Q: The target is a bacterial DUF4326 domain-containing protein: MPQRIQRKRTAGWRMPEGAVYVGRPSVYGNPFRAGVDYCWPTIRCGTTPQEVVAAFRNWIGQDTLDPWVCDRGLIVAHVKLKAALDRGDLRGRDLCCWCPLDQPCHADVLLRIANEGDQS

The starting minibinder is: SEEEEDERAYKQLKNRIEDFLIIVELLKENPSKRRHKKVLRYILRAVKEMRPMIKKIKNKRNRRELFRLLRELKRKAKEFLREIQ

In silico complex, binder last:
């Protein structure tokens, strides 16, 4: 069962073989930042980890985004991440990020999407 | 003023067309036939919607530039859509 793994700064810590780092600046990184306004949807993503992850979930849950109403940076990130998910890059892989395991993380969203298999 | 409003509308339209041109190039770099068709169709719809907005630009040089950019965007989007069908 693929799991979320917390990356550590402690000496000797190594990312397990086969795990994928999904934090910034990778293509898998969460493009939403706490307290920043975005055009899609025209709202602030909030300041709590839960709100930032919810924005990520809503954003990546859209099959495509309309560039007429969405910030170019969010479109760019969405196109790249969807392409990676379509390739199956994350399927069956443990996902590694800096977020503590007892806090919300966009990696949990990626685990769900990558392993449920988008049939569309 | 009317001139300031016209300039603001011109800059907004120019920025949008240039952003769409960047997106079209991004799609070419990240192949995904089905998904890219949908994005390209969104862009072509936006091209249709921008024509009447560009017609309202009063400064003739700015209006001409916007139509040139829009034509380039339309050409690139249609060409790529044809290639991936």
């Amino acid at each position: 069962m693929p799991q979320r793994i917390q990356r550590k700064r402690t000496a000797g810590w190594r990312m397990p073989e086969g795990a994928v780092y999904v934090g910034r600046p990778s293509v898998y990184g969460n493009p939403f930042r706490a307290g920043v306004d975005y055009c899609w949807p025209t709202i602030r993503c909030g300041t709590t980890p839960q709100e930032v992850v919810a924005a990520f979930r809503n954003w990546i849950g859209q099959d495509t985004l309309d560039p007429w109403v969405c910030d170019r940076g969010l479109i760019v990130a969405h196109v790249k991440l969807k392409a990676a998910l379509d390739r199956g890059d994350l399927r069956g892989r443990d996902l590694c990020c800096w977020c503590p395991l007892d806090q919300p993380c966009h990696a949990d969203v990626l685990l769900r999407i990558a392993n449920e298999g988008d049939q569309s | 003023s009317e001139e300031e409003e016209d300039e603001r509308a011109y800059k907004q339209l120019k920025n949008r067309i240039e952003d769409f041109l960047i997106i079209v190039e991004l799609l070419k770099e990240n192949p995904s036939k089905r998904r890219h068709k949908k994005v390209l169709r969104y862009i072509l719809r936006a091209v249709k919607e921008m024509r009447p907005m560009i017609k309202k630009i009063k400064n003739k040089r700015n209006r001409r530039e916007l139509f040139r950019l829009l034509r380039e965007l339309k050409r690139k989007a249609k060409e790529f859509l044809r290639e991936i069908q």

A: Every structure and binding effect described here is predicted by computation rather than measured.

Q: What happens when the binder takes I23F, R34S, R35A and E49F?

A: This mutant badly underperforms in silico, and no reliable complex emerges. In the parent, Ile23 rests on the target's Ile75, Arg34 pairs with its Asp63, and Arg35 with its Asp63 and Asp86; Glu49 hardly participates. Losing those salt bridges may matter, but no mutation is isolated.

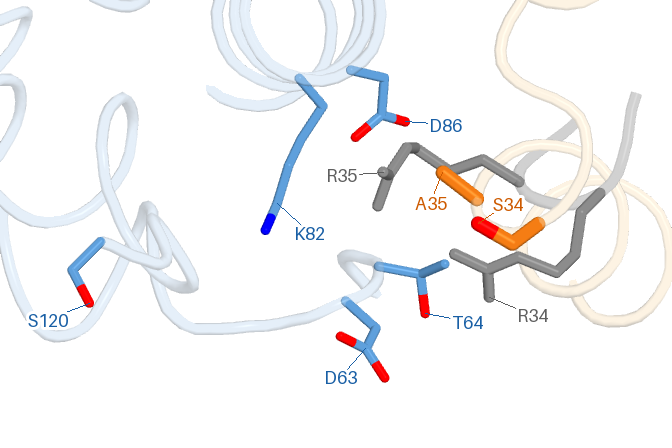
R35A and R34S near the target's Asp63, Thr64, Lys82 and Asp86, with old side chains gray, new ones orange and target residues blue. Here and below, any dashes link polar atoms that lie close in one sampled model; the text counts only contacts that most of the models share.

Q: What about L26Y, in the first helix?

A: It is predicted to weaken binding. Leu26 lies against the target's Val76, Val79 and Lys80. The mutant's placement is uncertain, but tyrosine may be too bulky there.

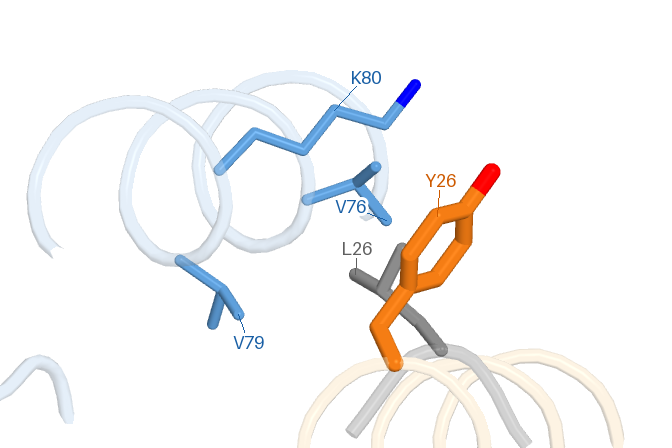
L26Y beside the target's Val76, Val79 and Lys80.

Q: And A46V, in the second helix?

A: Expect it to hurt considerably. Ala46 sits against the target's Trp68, and with valine no dependable arrangement appears. A branched side chain plausibly crowds the ring.

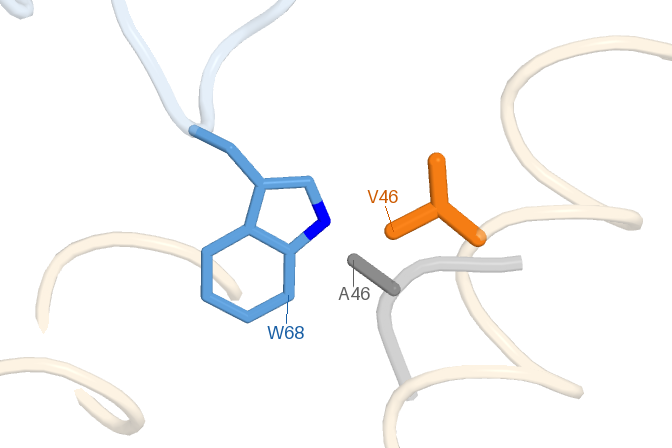
A46V beside the target's Trp68.

Q: How do R16V, F20L, N30V and Y42S fare together?

A: They are expected to reduce affinity sharply. The parent's Arg16, Phe20 and Tyr42 cover the target's Leu65 to Trp68 loop, while Asn30 is peripheral. Shrinking all three may strip that cover, though the mutant's contacts cannot be trusted.

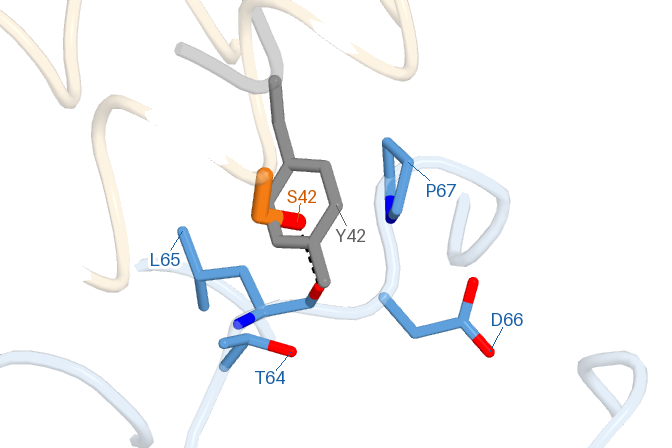
Y42S beside the target's Thr64, Leu65, Asp66 and Pro67.

Q: What does N30Y do?

A: It is predicted to strengthen binding, and becomes the parent. Asn30, in the loop between the binder's helices, only grazed the target's Val79, Lys80 and Ala83. Tyrosine settles against all three, probably burying enough nonpolar surface to outweigh Leu26's lost contact with Lys80.

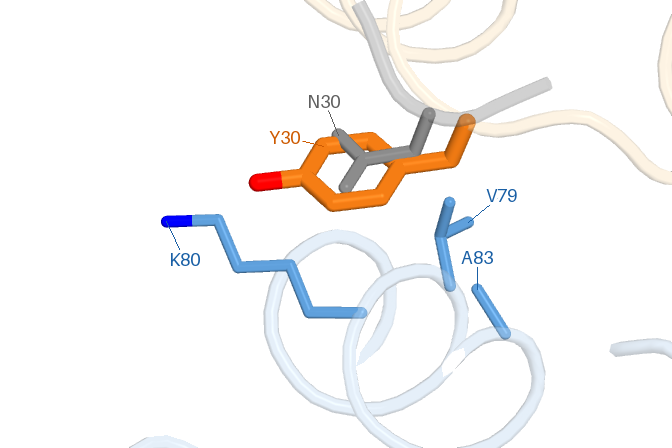
N30Y beside the target's Val79, Lys80 and Ala83.

Q: And R35N?

A: Binding is predicted to diminish greatly. Arg35 formed salt bridges with the target's Asp63 and Asp86 and a hydrogen bond to Asp63's backbone. The shorter, neutral asparagine merely brushes Asp63 and Thr64 here, which likely explains the loss despite new polar contacts elsewhere.

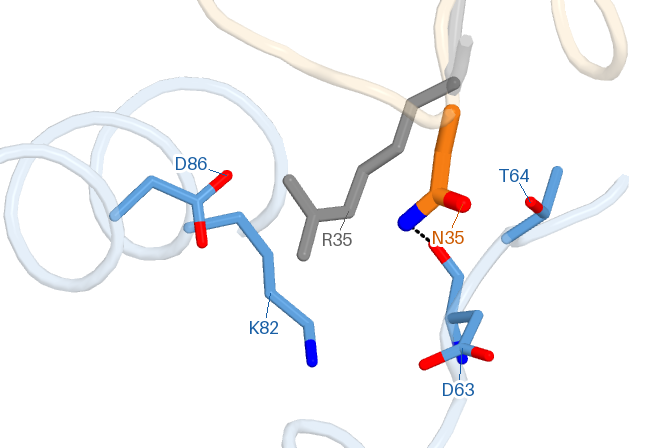
R35N near the target's Asp63, Thr64, Lys82 and Asp86.

Q: What comes of D19Y, L27Q, Y30E and S32P?

A: The mutant underperforms heavily in silico, with no credible fit. The parent's Asp19 pairs with the target's Arg72, Leu27 and Tyr30 cover its Val79, and Ser32 contributes little. Polar replacements over that valine are one possible cause.

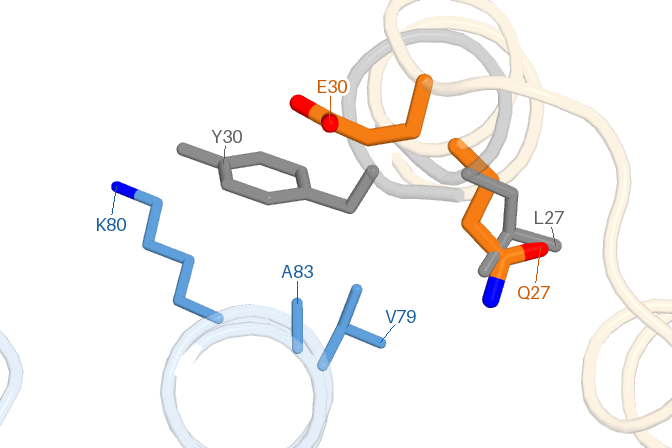
Y30E and L27Q, laid onto the parent's pose, near the target's Val79, Lys80 and Ala83.

Q: How about R16K, D19G, F20M and R35W?

A: Predicted binding is essentially unchanged, so the parent stays. The binder shifts, and Trp35 trades arginine's salt bridges for packing along the target's Val79, Lys82, Ala83 and Asp86, keeping the hydrogen bond to Asp63's backbone. Lys16 pairs with the target's Asp66, but Gly19 abandons its Arg72 and Met20 leaves its Trp68. Gains and losses apparently cancel.

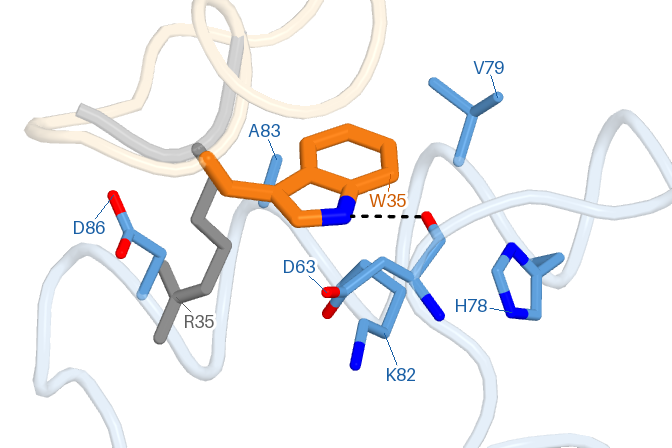
R35W, with the old binder laid onto the new pose, near the target's Asp63, Val79, Lys82, Ala83 and Asp86.

Q: What about R8M, Q12M, D19L and I23Y?

A: These are expected to enhance affinity, and all carry forward. Ile23 touched only the target's Ile75; as the binder shifts, Tyr23 also reaches Thr64, Leu65 and Val79 and hydrogen-bonds to Leu65's backbone. Tyrosine suits a nonpolar patch edged by exposed backbone. Leu19 swaps a salt bridge for packing against the target's Pro67 and Arg72, Met12 finds its Trp68, and Met8 makes no lasting contact. Credit belongs to the set.

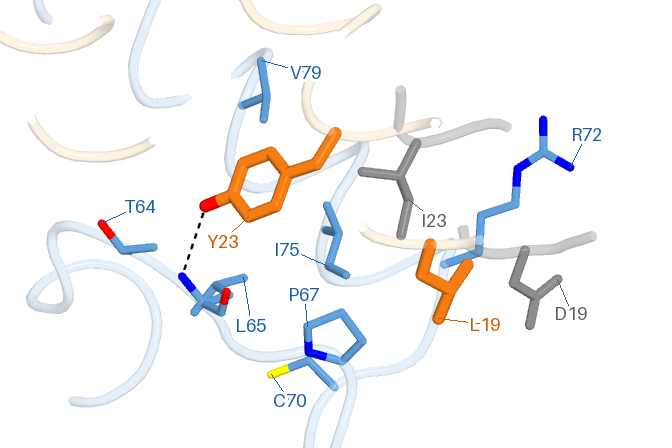
I23Y and D19L near the target's Thr64, Leu65, Pro67, Arg72, Ile75 and Val79.

Q: And Y23L, E29Q, Y30W and R35H?

A: A large drop in affinity is predicted. Leu23 loses tyrosine's hydrogen bond and most of its packing, while Trp30 leaves the target's Val79 for Lys80. Gln29 gives up a salt bridge to the target's Lys80, and His35 those to its Asp63 and Asp86. Any of these could contribute.

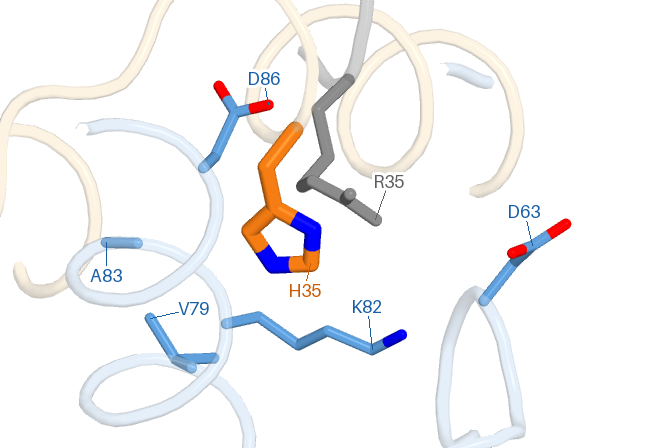
R35H near the target's Asp63, Lys82 and Asp86.

Q: What do L26K, R35Y, V39D and Y42Q do?

A: They are expected to hurt badly, and the complex becomes uncertain. Leu26 and Val39 lay against the target's Val79 and Thr64 respectively, where burying a charge could be costly. Arg35's salt bridges and Tyr42's ring, which covered the target's Thr64 and Asp66, also go.

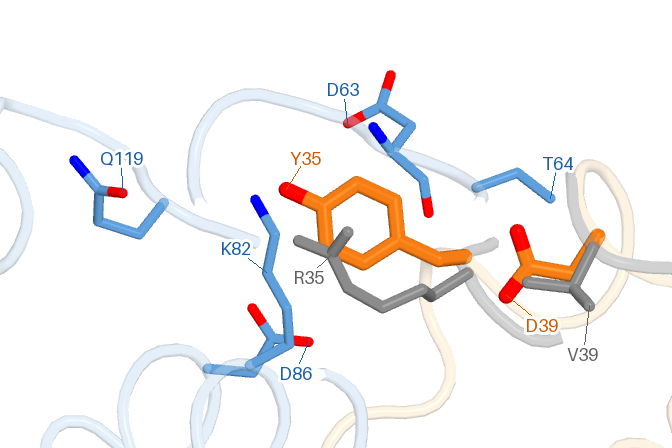
R35Y and V39D, laid onto the parent's pose, near the target's Asp63, Thr64, Lys82 and Asp86.

Q: How does the mutant with R16W, I22Q, P31R and R34Y compare?

A: In silico it underperforms by a wide margin and has no convincing placement. Tryptophan cannot reproduce Arg16's salt bridge with the target's Asp66. Ile22 rested on the target's Arg72 and Pro31 on its Ala83 and Asp86, while Arg34 had no regular partner. The cause remains unresolved.

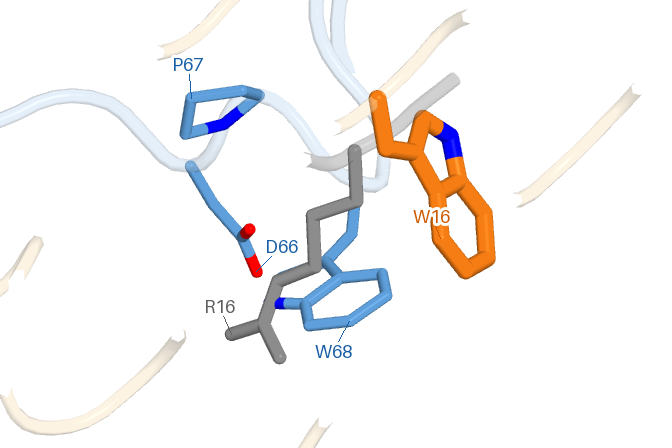
R16W near the target's Asp66, Pro67 and Trp68.

Q: And R41K?

A: It is predicted to be neutral and is not kept. Neither side chain steadily touches the target, and the charge is preserved. The binder's Val39 slips off the target's Thr64 without evident cost.

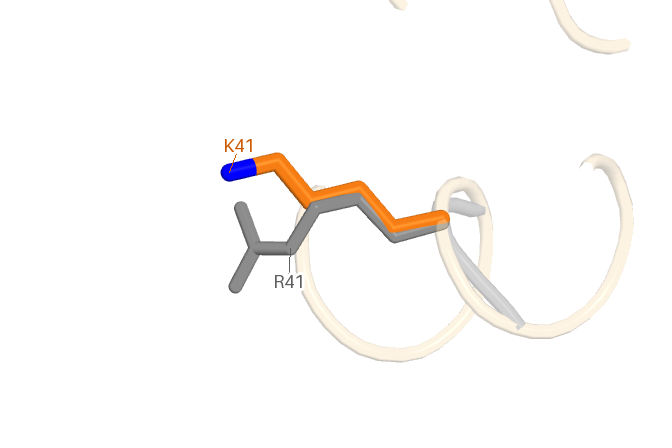
R41K, with no target residue close enough to draw.

Q: What about I22V, L26A, R35N and I57V?

A: The combination is predicted to boost binding and becomes the parent. Val22 still meets the target's Arg72, Ala26 keeps its Val79 but loses Val76, and Val57 stays clear. Asn35 forfeits arginine's salt bridges but this time hydrogen-bonds to the target's Asp63 backbone, and no longer puts a positive charge near its Lys82. Smaller neighbors may let the binder settle differently, as Leu27 regains the target's Val79. R35N was expected to hurt alone in an earlier parent, so context seems important.

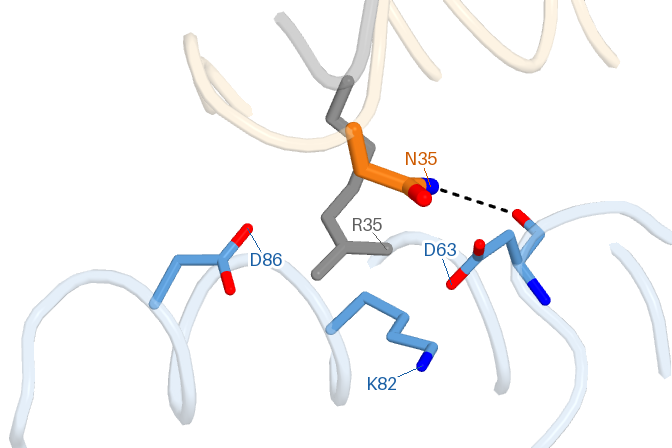
R35N near the target's Asp63, Lys82 and Asp86.

Q: What happens with Y23V, A26G, S32A and Y42F?

A: Binding is predicted to weaken severely, leaving no trustworthy complex. Three hydrogen-bonding hydroxyls disappear: Tyr23's to the target's Leu65 backbone, Ser32's to its Asp86 and Tyr42's to its Asp66. Glycine may also loosen the helix, and these effects cannot be separated.

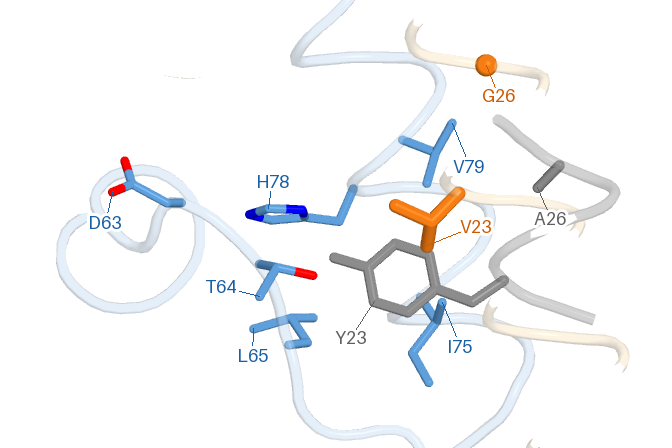
Y23V and A26G near the target's Leu65, Ile75 and Val79.

Q: And Y23E, Y30G, V39H and M53Y?

A: Affinity is expected to fall steeply, again without a reliable structure. Both tyrosine rings that covered the target's Val79 are gone, one replaced by a charge, which probably suits that surface poorly. Larger replacements for Val39 and Met53 might also crowd the target's Thr64 and Trp68.

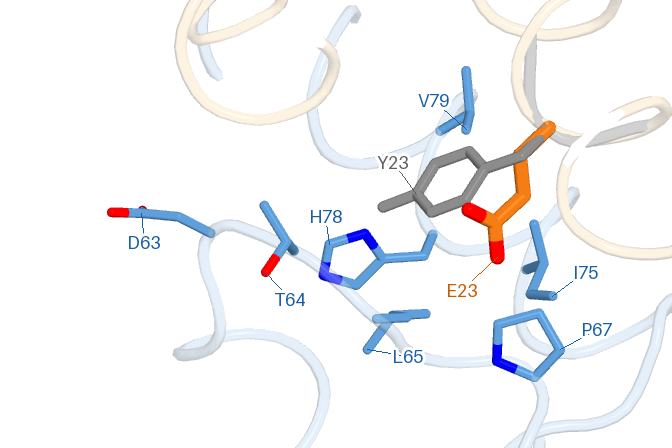
Y23E, laid onto the parent's pose, near the target's Leu65, Ile75 and Val79.

Q: Which design is best overall?

A: The one carrying R8M, Q12M, D19L, I22V, I23Y, L26A, N30Y, R35N and I57V. It far outperforms the start in silico, with a confidently modelled interface.

Its sequence is: SEEEEDEMAYKMLKNRIELFLVYVEALKEYPSKRNHKKVLRYILRAVKEMRPMIKKVKNKRNRRELFRLLRELKRKAKEFLREIQ

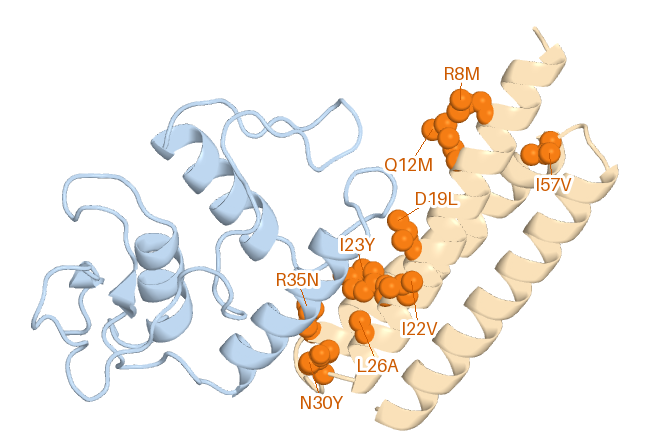
The final complex, with the target pale blue, the binder pale orange and side chains that differ from the start as orange spheres.

Q: What does this target want from a binder?

A: The predictions favor nonpolar cover over the target's Ile75 and Val79, supplied by the binder's Tyr23, Ala26, Leu27 and Tyr30. Only the tyrosine at 30 shows its benefit in isolation. Along the target's Asp63 to Trp68 loop, they favor packing from Leu19, Phe20, Val39 and Met53, a positive residue at 16 facing Asp66, and hydrogen bonds from Tyr23 and Tyr42. Binder position 35 appears to need a hold on the target's Asp63, through charge or a backbone hydrogen bond.

They disfavor tyrosine at 26 and valine at 46. Less certainly, since the mutations came in groups, they argue against charges at 23, 26, 30 or 39, and against removing the tyrosines at 23, 30 and 42.